# Replacements in a minibinder against an ATP synthase F1 delta/epsilon subunit domain

The target is the ATP synthase F1 complex delta/epsilon subunit N-terminal domain-containing protein from Bacteroidota.

Target sequence: MEVHIISPEGDVFQGTADAVFLPGTLGGFEVLDGHAPLVSTLGKGQVLVRRAAGFSDARMREGLAPQGEGTELSLEVSSGVAQTSEGRLTVLID

Starting binder: GIPADVPQVPGLDPDDPAEREMARRVLRENLEILRRFIARSGGRSSEEARRAYRRTRAALEAL

A model of the two together, with the target as the first chain:
């Protein structure tokens, strides 16, 4: 699935992911391809982006480095919003 | 029921009145976060946040 992570200052991550874990205010949850349309509020925690093929074709803000042999990317957030539309997950973080 | 293109809050059942009210609270919190995001952003970030705001409003109005 396509994933866009955006902050008020600009883009943070643009790429494809197998799954994204989000720190929802009602509890953490994972978004996979083919999910129903959703809107969620994010609390303090980590957004975890996973892609088994790695992130070599993704665009990332300078300073981000994947872990787990290049298959996992973790971002700390204090608050945010997550929405899906037309096969794309958009995450707005603060 | 809720139209298929209207997003839902994960983990809440909109057919349960108590969970529907909690979903409204989540969506209102969403709008507040998006207002702050929009106030601090420009360009593509602001455009994405305004789009998200419209979708969130539509979801709240569907409840």
């Amino acid at each position: 699935m396509e994933v866009h992570i955006i902050s008020p200052e600009g883009d943070v991550f643009q790429g494809t992911a197998d799954a994204v874990f989000l720190p929802g205010t009602l509890g953490g949850f994972e978004v996979l391809d083919g999910h129903a349309p959703l809107v969620s509020t994010l609390g303090k925690g980590q957004v975890l982006v996973r892609r088994a093929a790695g992130f070599s074709d993704a665009r990332m803000r300078e300073g981000l480095a994947p872990q787990g042999e290049g298959t996992e990317l973790s971002l700390e957030v204090s608050s945010g919003v997550a929405q899906t539309s037309e096969g794309r997950l958009t995450v707005l973080i603060d | 029921g809720i139209p298929a293109d209207v997003p839902q809050v994960p983990g809440l059942d909109p057919d349960d009145p108590a969970e529907r009210e909690m979903a409204r609270r989540v969506l209102r919190e969403n709008l507040e976060i998006l207002r702050r995001f929009i106030a601090r952003s420009g360009g593509r970030s602001s455009e994405e946040a305004r789009r998200a705001y419209r979708r969130t409003r539509a979801a709240l109005e569907a409840l």

All structures and binding outcomes here are computational predictions, and none has been measured.

## Trial 1: L12V/E29Y/S41N/R55K

In the starting binder, L12 contacts target L26, E29 lies against target T41, S41 meets target P8, and R55 hydrogen-bonds to the target T84 backbone. The predicted effect of L12V/E29Y/S41N/R55K on binding is strongly detrimental. The variant cannot be placed reliably, and no single replacement can be blamed. The starting design remains the running best.

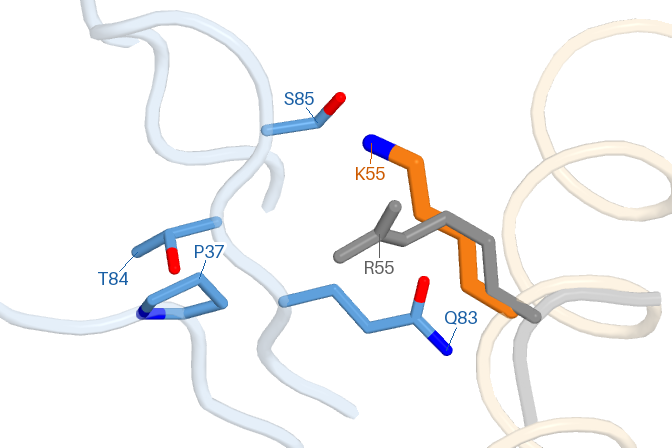
R55K, overlaid on the earlier pose near target Q83, T84 and S85, with the old side chain gray, the new one orange and target residues blue. Dashes in these pictures mark polar contacts in a single prediction; the discussion ignores those that don't recur across predictions.

## Trial 2: I33L/F37A

In the binder's first helix, I33 rests on target G80 and V81, and F37 covers target I6, S7, P8 and L92. The I33L/F37A form is predicted to grip the target far less tightly. No dependable pose emerges. Removing an aromatic ring from a largely nonpolar patch is a plausible cause, although I33L may contribute.

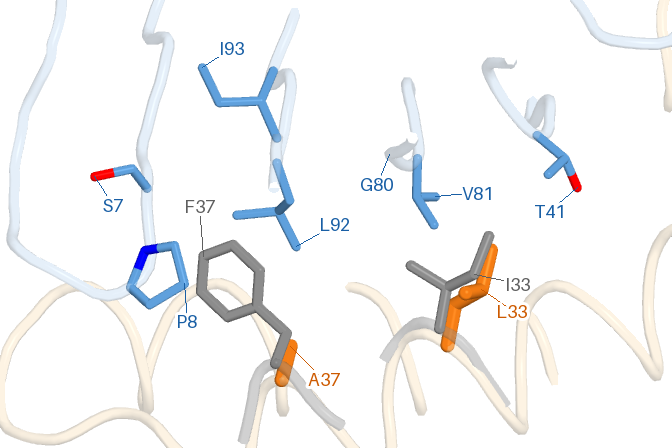
I33L/F37A near target P8, G80, V81 and L92.

## Trial 3: F37W/R55P

These replacements alter the F37 ring beside target P8 and remove the R55 side chain that bonds to target T84. With F37W/R55P, predicted binding gets worse. W37 reaches target I93 but leaves I6, P55 only grazes target Q83, and binder N30 and T56 lose hydrogen bonds. The larger ring may fit poorly, or proline may distort the second helix.

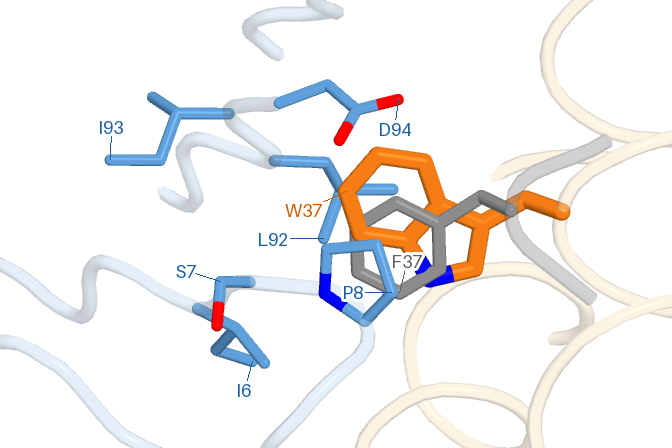
F37W among target I6, S7, P8, L92 and I93.

## Trial 4: I33H/S45V

Binder I33 contacts target G80 and V81, while S45 touches target P8 and hydrogen-bonds to the backbone of target S7 and G10. If I33H/S45V were made, binding would probably be little changed. H33 meets target S79 and V81, V45 lies against target I6 and G10, and binder E48 bonds to target H4. These contacts may offset the lost serine bonds.

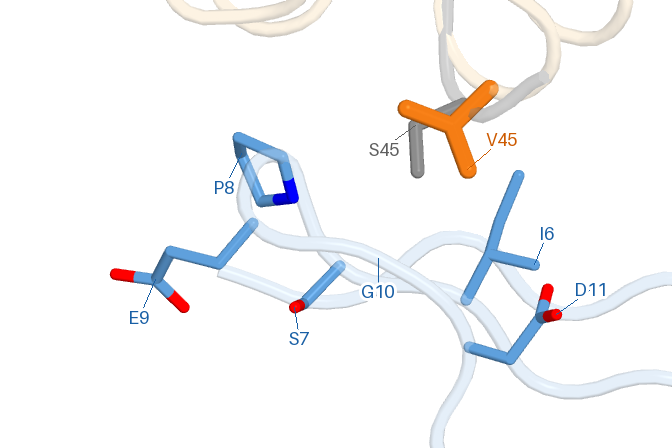
S45V beside target I6, S7, P8 and G10.

## Trial 5: A4Y/L27V

Binder A4, in the opening loop, brushes target P37, and L27 rests against target V39. The computed effect of A4Y/L27V is about neutral. Y4 finds no stable partner, and V27 nearly loses contact with V39. The salt bridge from binder R44 to target D11 and the R55 bond to target T84 also disappear, suggesting that neither is essential.

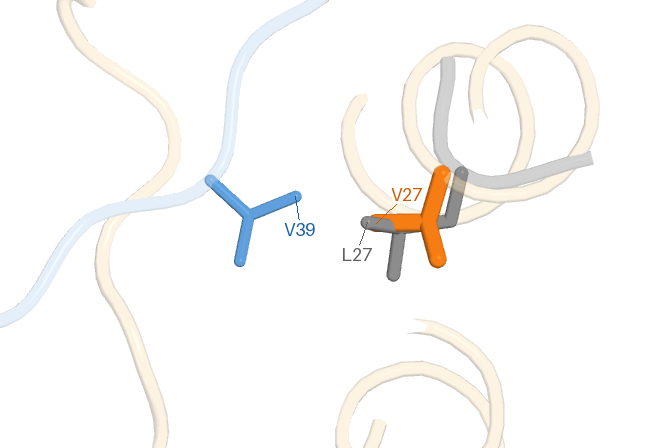
L27V beside target V39.

## Trial 6: A49G/A52V

In the second helix, A49 scarcely reaches target L92, and the A52 backbone hydrogen-bonds to target Q83. The A49G/A52V form is predicted to hold the target about as tightly. V52 keeps that bond and adds side-chain contact with target Q83 and L92, while G49 stays marginal. Glycine's low helix propensity might cancel a packing gain.

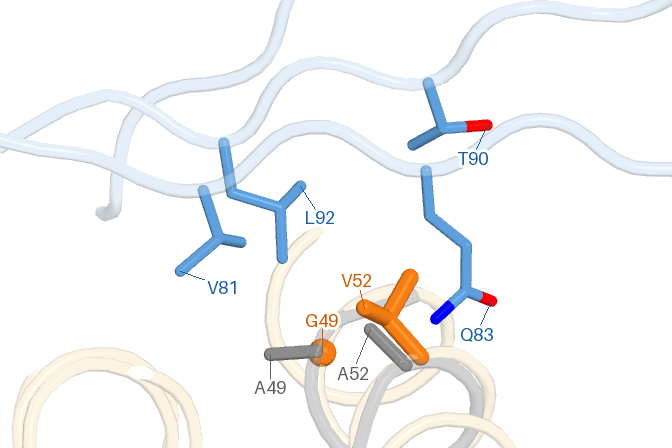
A49G/A52V near target Q83, T90 and L92.

## Trial 7: P7G/I33A/R40K/A52F

Binder P7 lies along target P37, L38 and V39, and I33 on target G80 and V81. R40 touches target P8 and forms salt bridges with target E9 and D94, while A52 bonds to target Q83. With P7G/I33A/R40K/A52F, modelled binding stays roughly where it was. G7 and A33 retain only faint contact, K40 keeps the D94 bridge but not the E9 one, and F52 meets target Q83 and T90. The added ring may compensate for packing lost elsewhere.

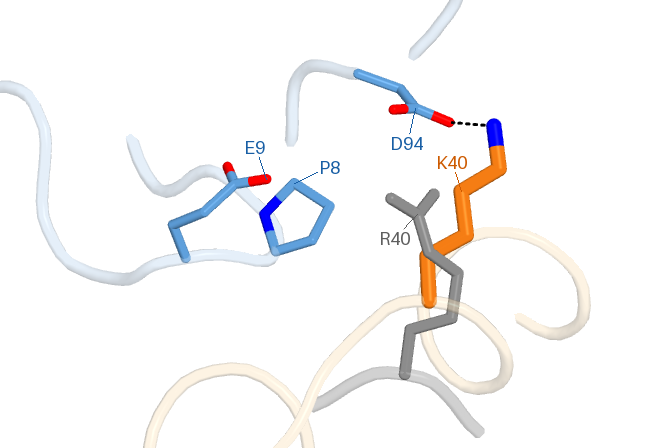
R40K near target P8, E9 and D94.

## Trial 8: P10I/L34Y/F37S/S41F

Binder P10 contacts target F29, L38 and S40, L34 touches target V81, and both F37 and S41 lie against target P8. If P10I/L34Y/F37S/S41F were made, binding would probably be severely compromised. No reliable complex is predicted. Serine is a small, polar substitute for F37, but the larger residues at positions 34 and 41 could also crowd the interface.

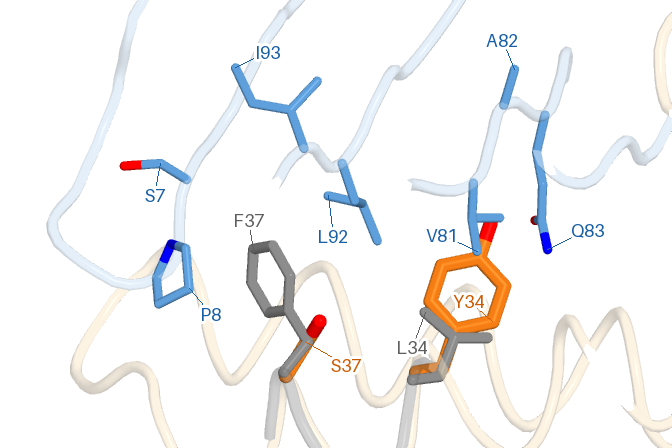
L34Y/F37S, overlaid on the earlier pose near target P8, V81 and L92.

## Trial 9: L27Q/E29V/F37I/A49N

Binder L27 contacts target V39, E29 meets target T41, F37 covers the patch around target L92, and A49 just reaches that leucine. The predicted effect of L27Q/E29V/F37I/A49N is strongly detrimental. The binder's placement is again uncertain. Branched isoleucine may not substitute for a flat ring, though the accompanying replacements prevent a firm assignment.

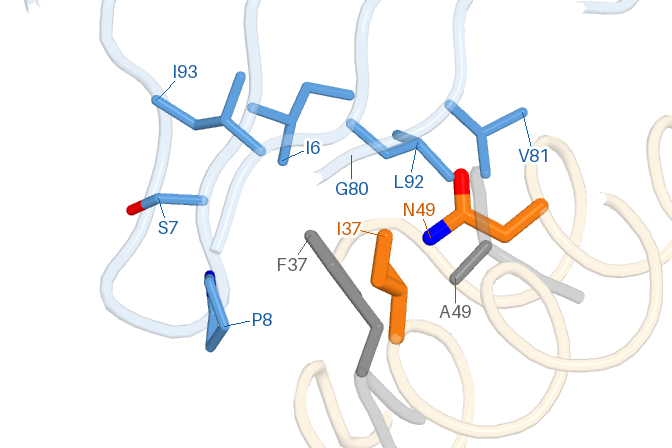
F37I/A49N near target I6, P8 and L92.

## Trial 10: N30Q/R55W

Binder N30 touches target V81 and hydrogen-bonds to target T41 and the S40 backbone, while R55 bonds to target T84. The N30Q/R55W form is predicted to grip less tightly. Q30 extends the bonding to the target T41 backbone, and W55 lies against target Q83 without the T84 bond. The contacts do not clearly explain the decline, and extra hydrogen bonding does not ensure a better prediction.

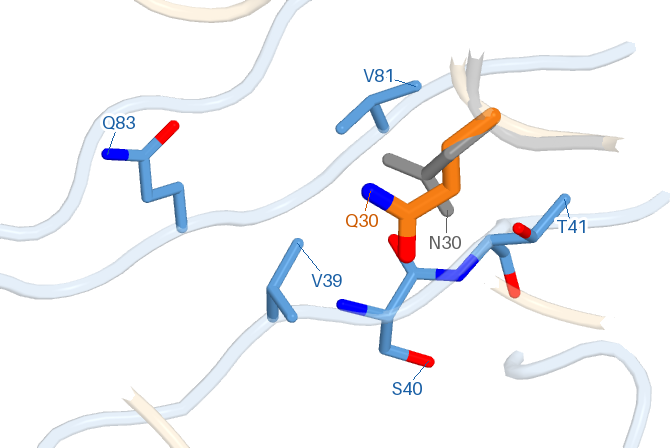
N30Q near target S40, T41 and V81.

## Trial 11: I2W/L12A

Binder I2 has no persistent target contact, and L12 rests on target L26. With I2W/L12A, predicted binding gets better. W2 also lacks a stable partner, and A12 only skims L26. Binder V26 gains contact with target S40 and T41, while P10 leaves target S40 and R44 loses its salt bridge. A small resettling of the binder may be responsible, since neither new side chain offers a direct explanation. This variant becomes the running best.

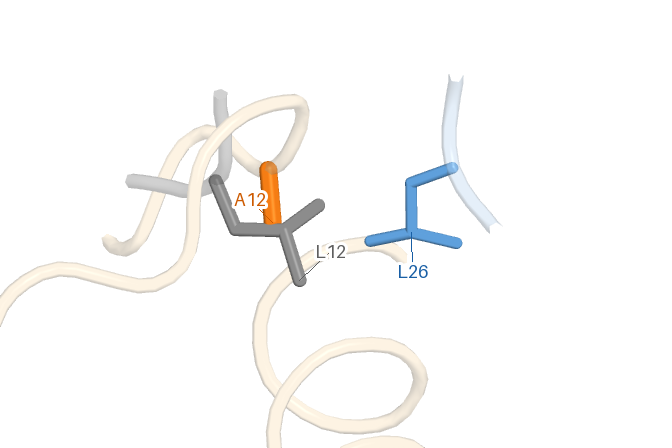
L12A beside target L26.

## Trial 12: N30A/S41A/A52V/A59S

Binder N30 bonds to target S40 and T41, S41 touches target P8, A52 bonds to target Q83, and A59 has no lasting contact. If N30A/S41A/A52V/A59S were made, binding would probably be improved. A30 gives up the hydrogen bonds but still touches target V81, A41 stays on P8, V52 adds packing against target Q83 and L92, and S59 remains free. Binder I33 now reaches target T41, and E48 bonds to target T90, although V26, R55 and T56 lose hydrogen bonds. Closer nonpolar packing may outweigh the polar losses, but no replacement is isolated. All are carried into the running best.

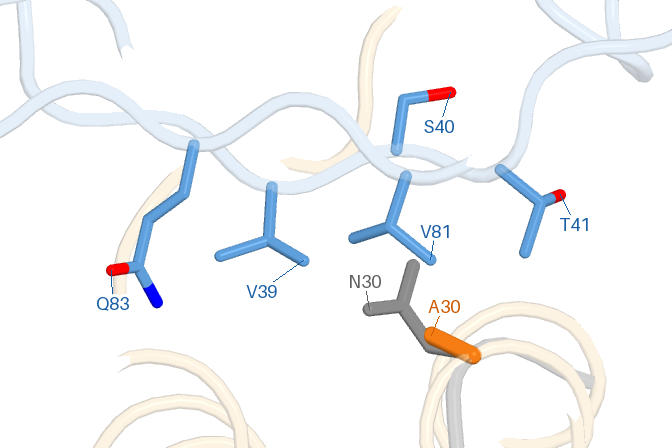
N30A near target S40, T41 and V81.

## Trial 13: Q8L/G11R/I33A/E48R

The binder Q8 backbone pairs with target P37 and V39, and G11 grazes target L26. I33 contacts target T41, G80 and V81, while E48 touches target I6 and bonds to T90. The computed effect of Q8L/G11R/I33A/E48R is strongly detrimental. The binder shifts, L8 loses the backbone pairing, and P7 leaves target P37, L38 and V39. R11 has no steady partner, A33 hardly reaches V81, and R48 bonds to target H4 instead. Binder W2 settles on target A19, V20 and F21. Displacement of the opening loop probably matters, particularly as I33A was tolerated in trial 7.

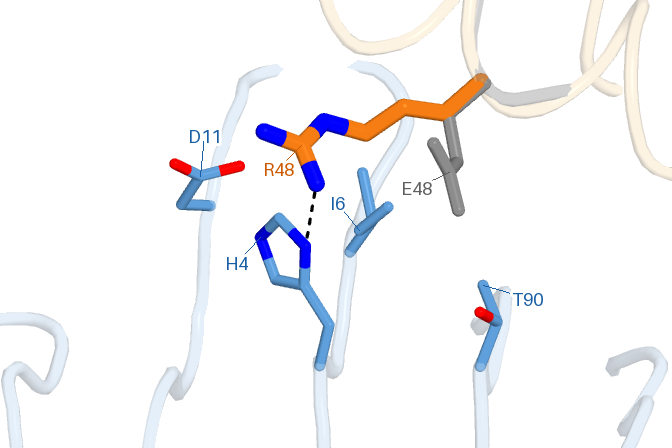
E48R near target H4, I6 and T90.

## Trial 14: A12F/M22V/F37A/E48F

Binder A12 skims target L26, M22 rests on it, F37 covers the patch around target P8, and E48 bonds to target T90. The A12F/M22V/F37A/E48F form is predicted to grip far less tightly. Neither F12 nor V22 engages L26 well, A37 retains only target L92, and F48 contacts target H4, I6 and T90 without the bond. The pose shifts, again detaching binder P7 and placing W2 near target F21. Loss of the F37 ring is a likely contributor.

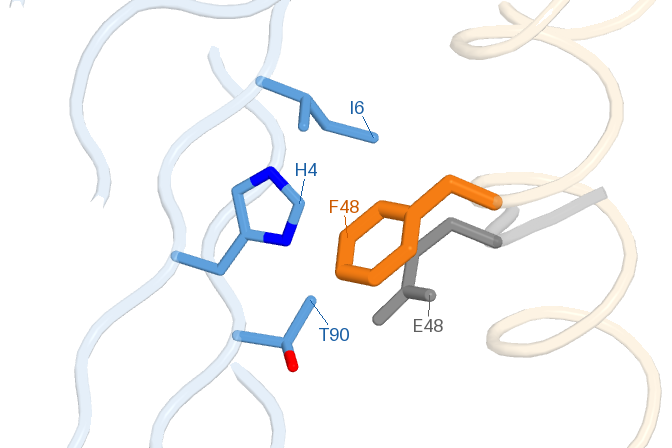
E48F near target H4, I6 and T90.

## Trial 15: P10V/A30N

Binder P10 lies against target F29 and L38, and A30 against target V81. With P10V/A30N, predicted binding gets much worse. V10 adds contact with target S40 and a backbone bond to V39, and N30 bonds to target T41. However, binder V26 leaves target S40 and T41, and I33 also leaves T41. The bulkier pair may hold the first helix away from this strand, although asparagine was present in earlier running bests.

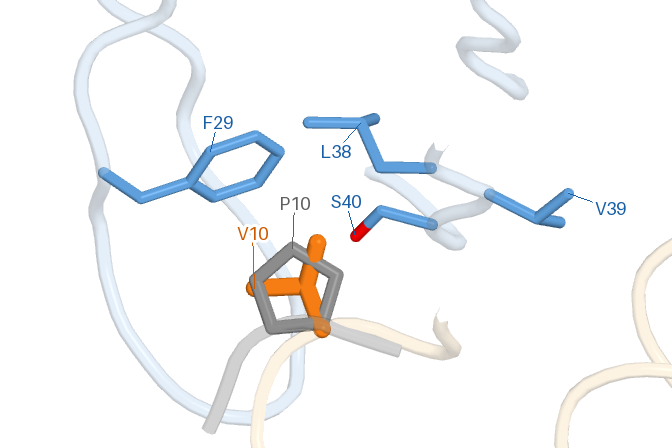
P10V near target F29, L38, V39 and S40.

## Trial 16: P10A/A12L

Binder P10 contacts target F29 and L38, while A12 makes only slight contact with target L26. If P10A/A12L were made, binding would probably be improved. A10 keeps proline's contacts and adds a backbone bond to target V39, and L12 restores packing on L26. Binder P7 and T56 engage target Q83 and V52 reaches target T90, while V26 leaves target S40 and L27 leaves V39. Replacing proline frees a backbone NH. Valine made the same bond in trial 15, so alanine's small size or the accompanying residues probably matter too. This variant becomes the running best.

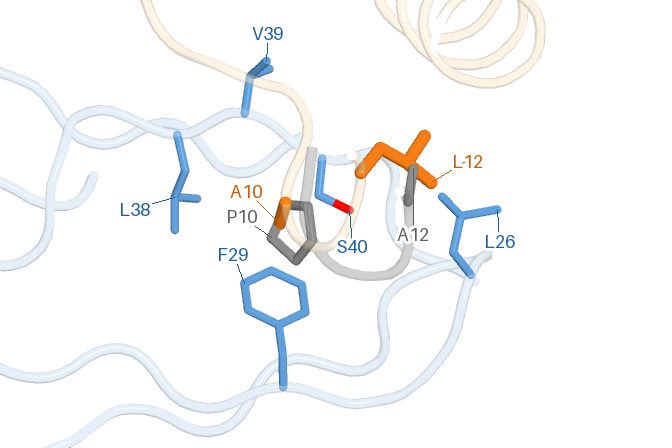
P10A/A12L near target L26, F29, L38 and V39.

## Trial 17: S45A/S46A

Binder S45 hydrogen-bonds to the target S7 backbone, and S46 makes no stable contact. The predicted effect of S45A/S46A is about neutral. A45 only brushes target I6, S7, P8 and G10, and A46 remains free. As in trial 4, the hydroxyl at position 45 appears dispensable. The running best is unchanged.

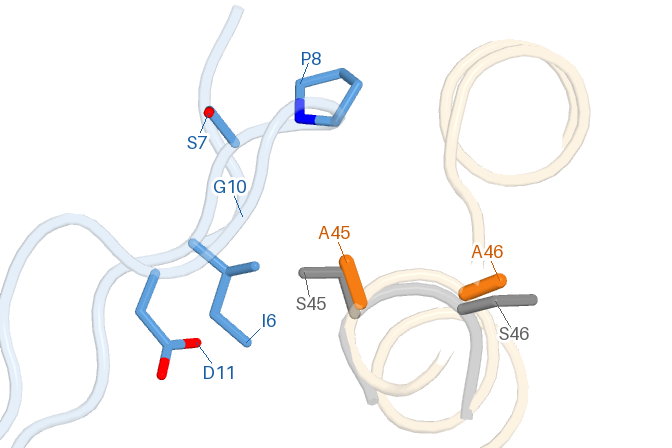
S45A/S46A near target I6, S7, P8 and G10.

## The final design

The overall best is the trial 16 variant, which carries I2W/P10A/N30A/S41A/A52V/A59S relative to the start. Its predicted binding is far better, and its interface is modelled with confidence.

Final binder: GWPADVPQVAGLDPDDPAEREMARRVLREALEILRRFIARAGGRSSEEARRVYRRTRASLEAL

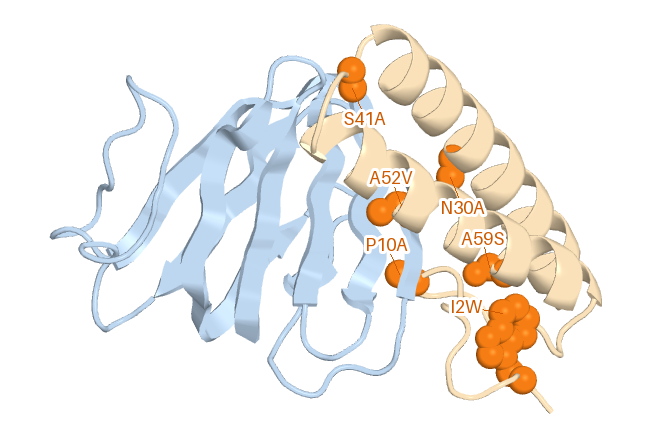
The final complex, with the target pale blue, the binder pale orange and side chains that differ from the start shown as orange spheres.

## What the predictions favor

The predictions favor phenylalanine at binder position 37, over target I6, S7, P8 and L92. Every variant replacing it fares worse, although each carries other changes. They also favor an opening loop that follows target P37 to V39, with P7 packed there and the backbones of Q8 and A10 hydrogen-bonded to the target.

Nonpolar side chains supply much of the remaining interface. Binder L12, M22 and V26 gather on target L26, while A30, I33 and L34 cover target V81. A41 sits against target P8, and V52 meets target Q83, T90 and L92. Alanine at positions 10, 30 and 41 accompanies predicted gains, whereas positions 12, 33 and 52 accept more than one size.

Among polar contacts, the best design pairs binder R40 with target E9 and D94, E48 with target T90, R55 with target S85, and T56 with target Q83. Lysine appears tolerable at position 40, and the S45 hydroxyl seems optional. The predictions argue against replacing F37, against combinations that displace the opening loop, and against enlarging position 30 for hydrogen bonds at the possible expense of neighboring packing.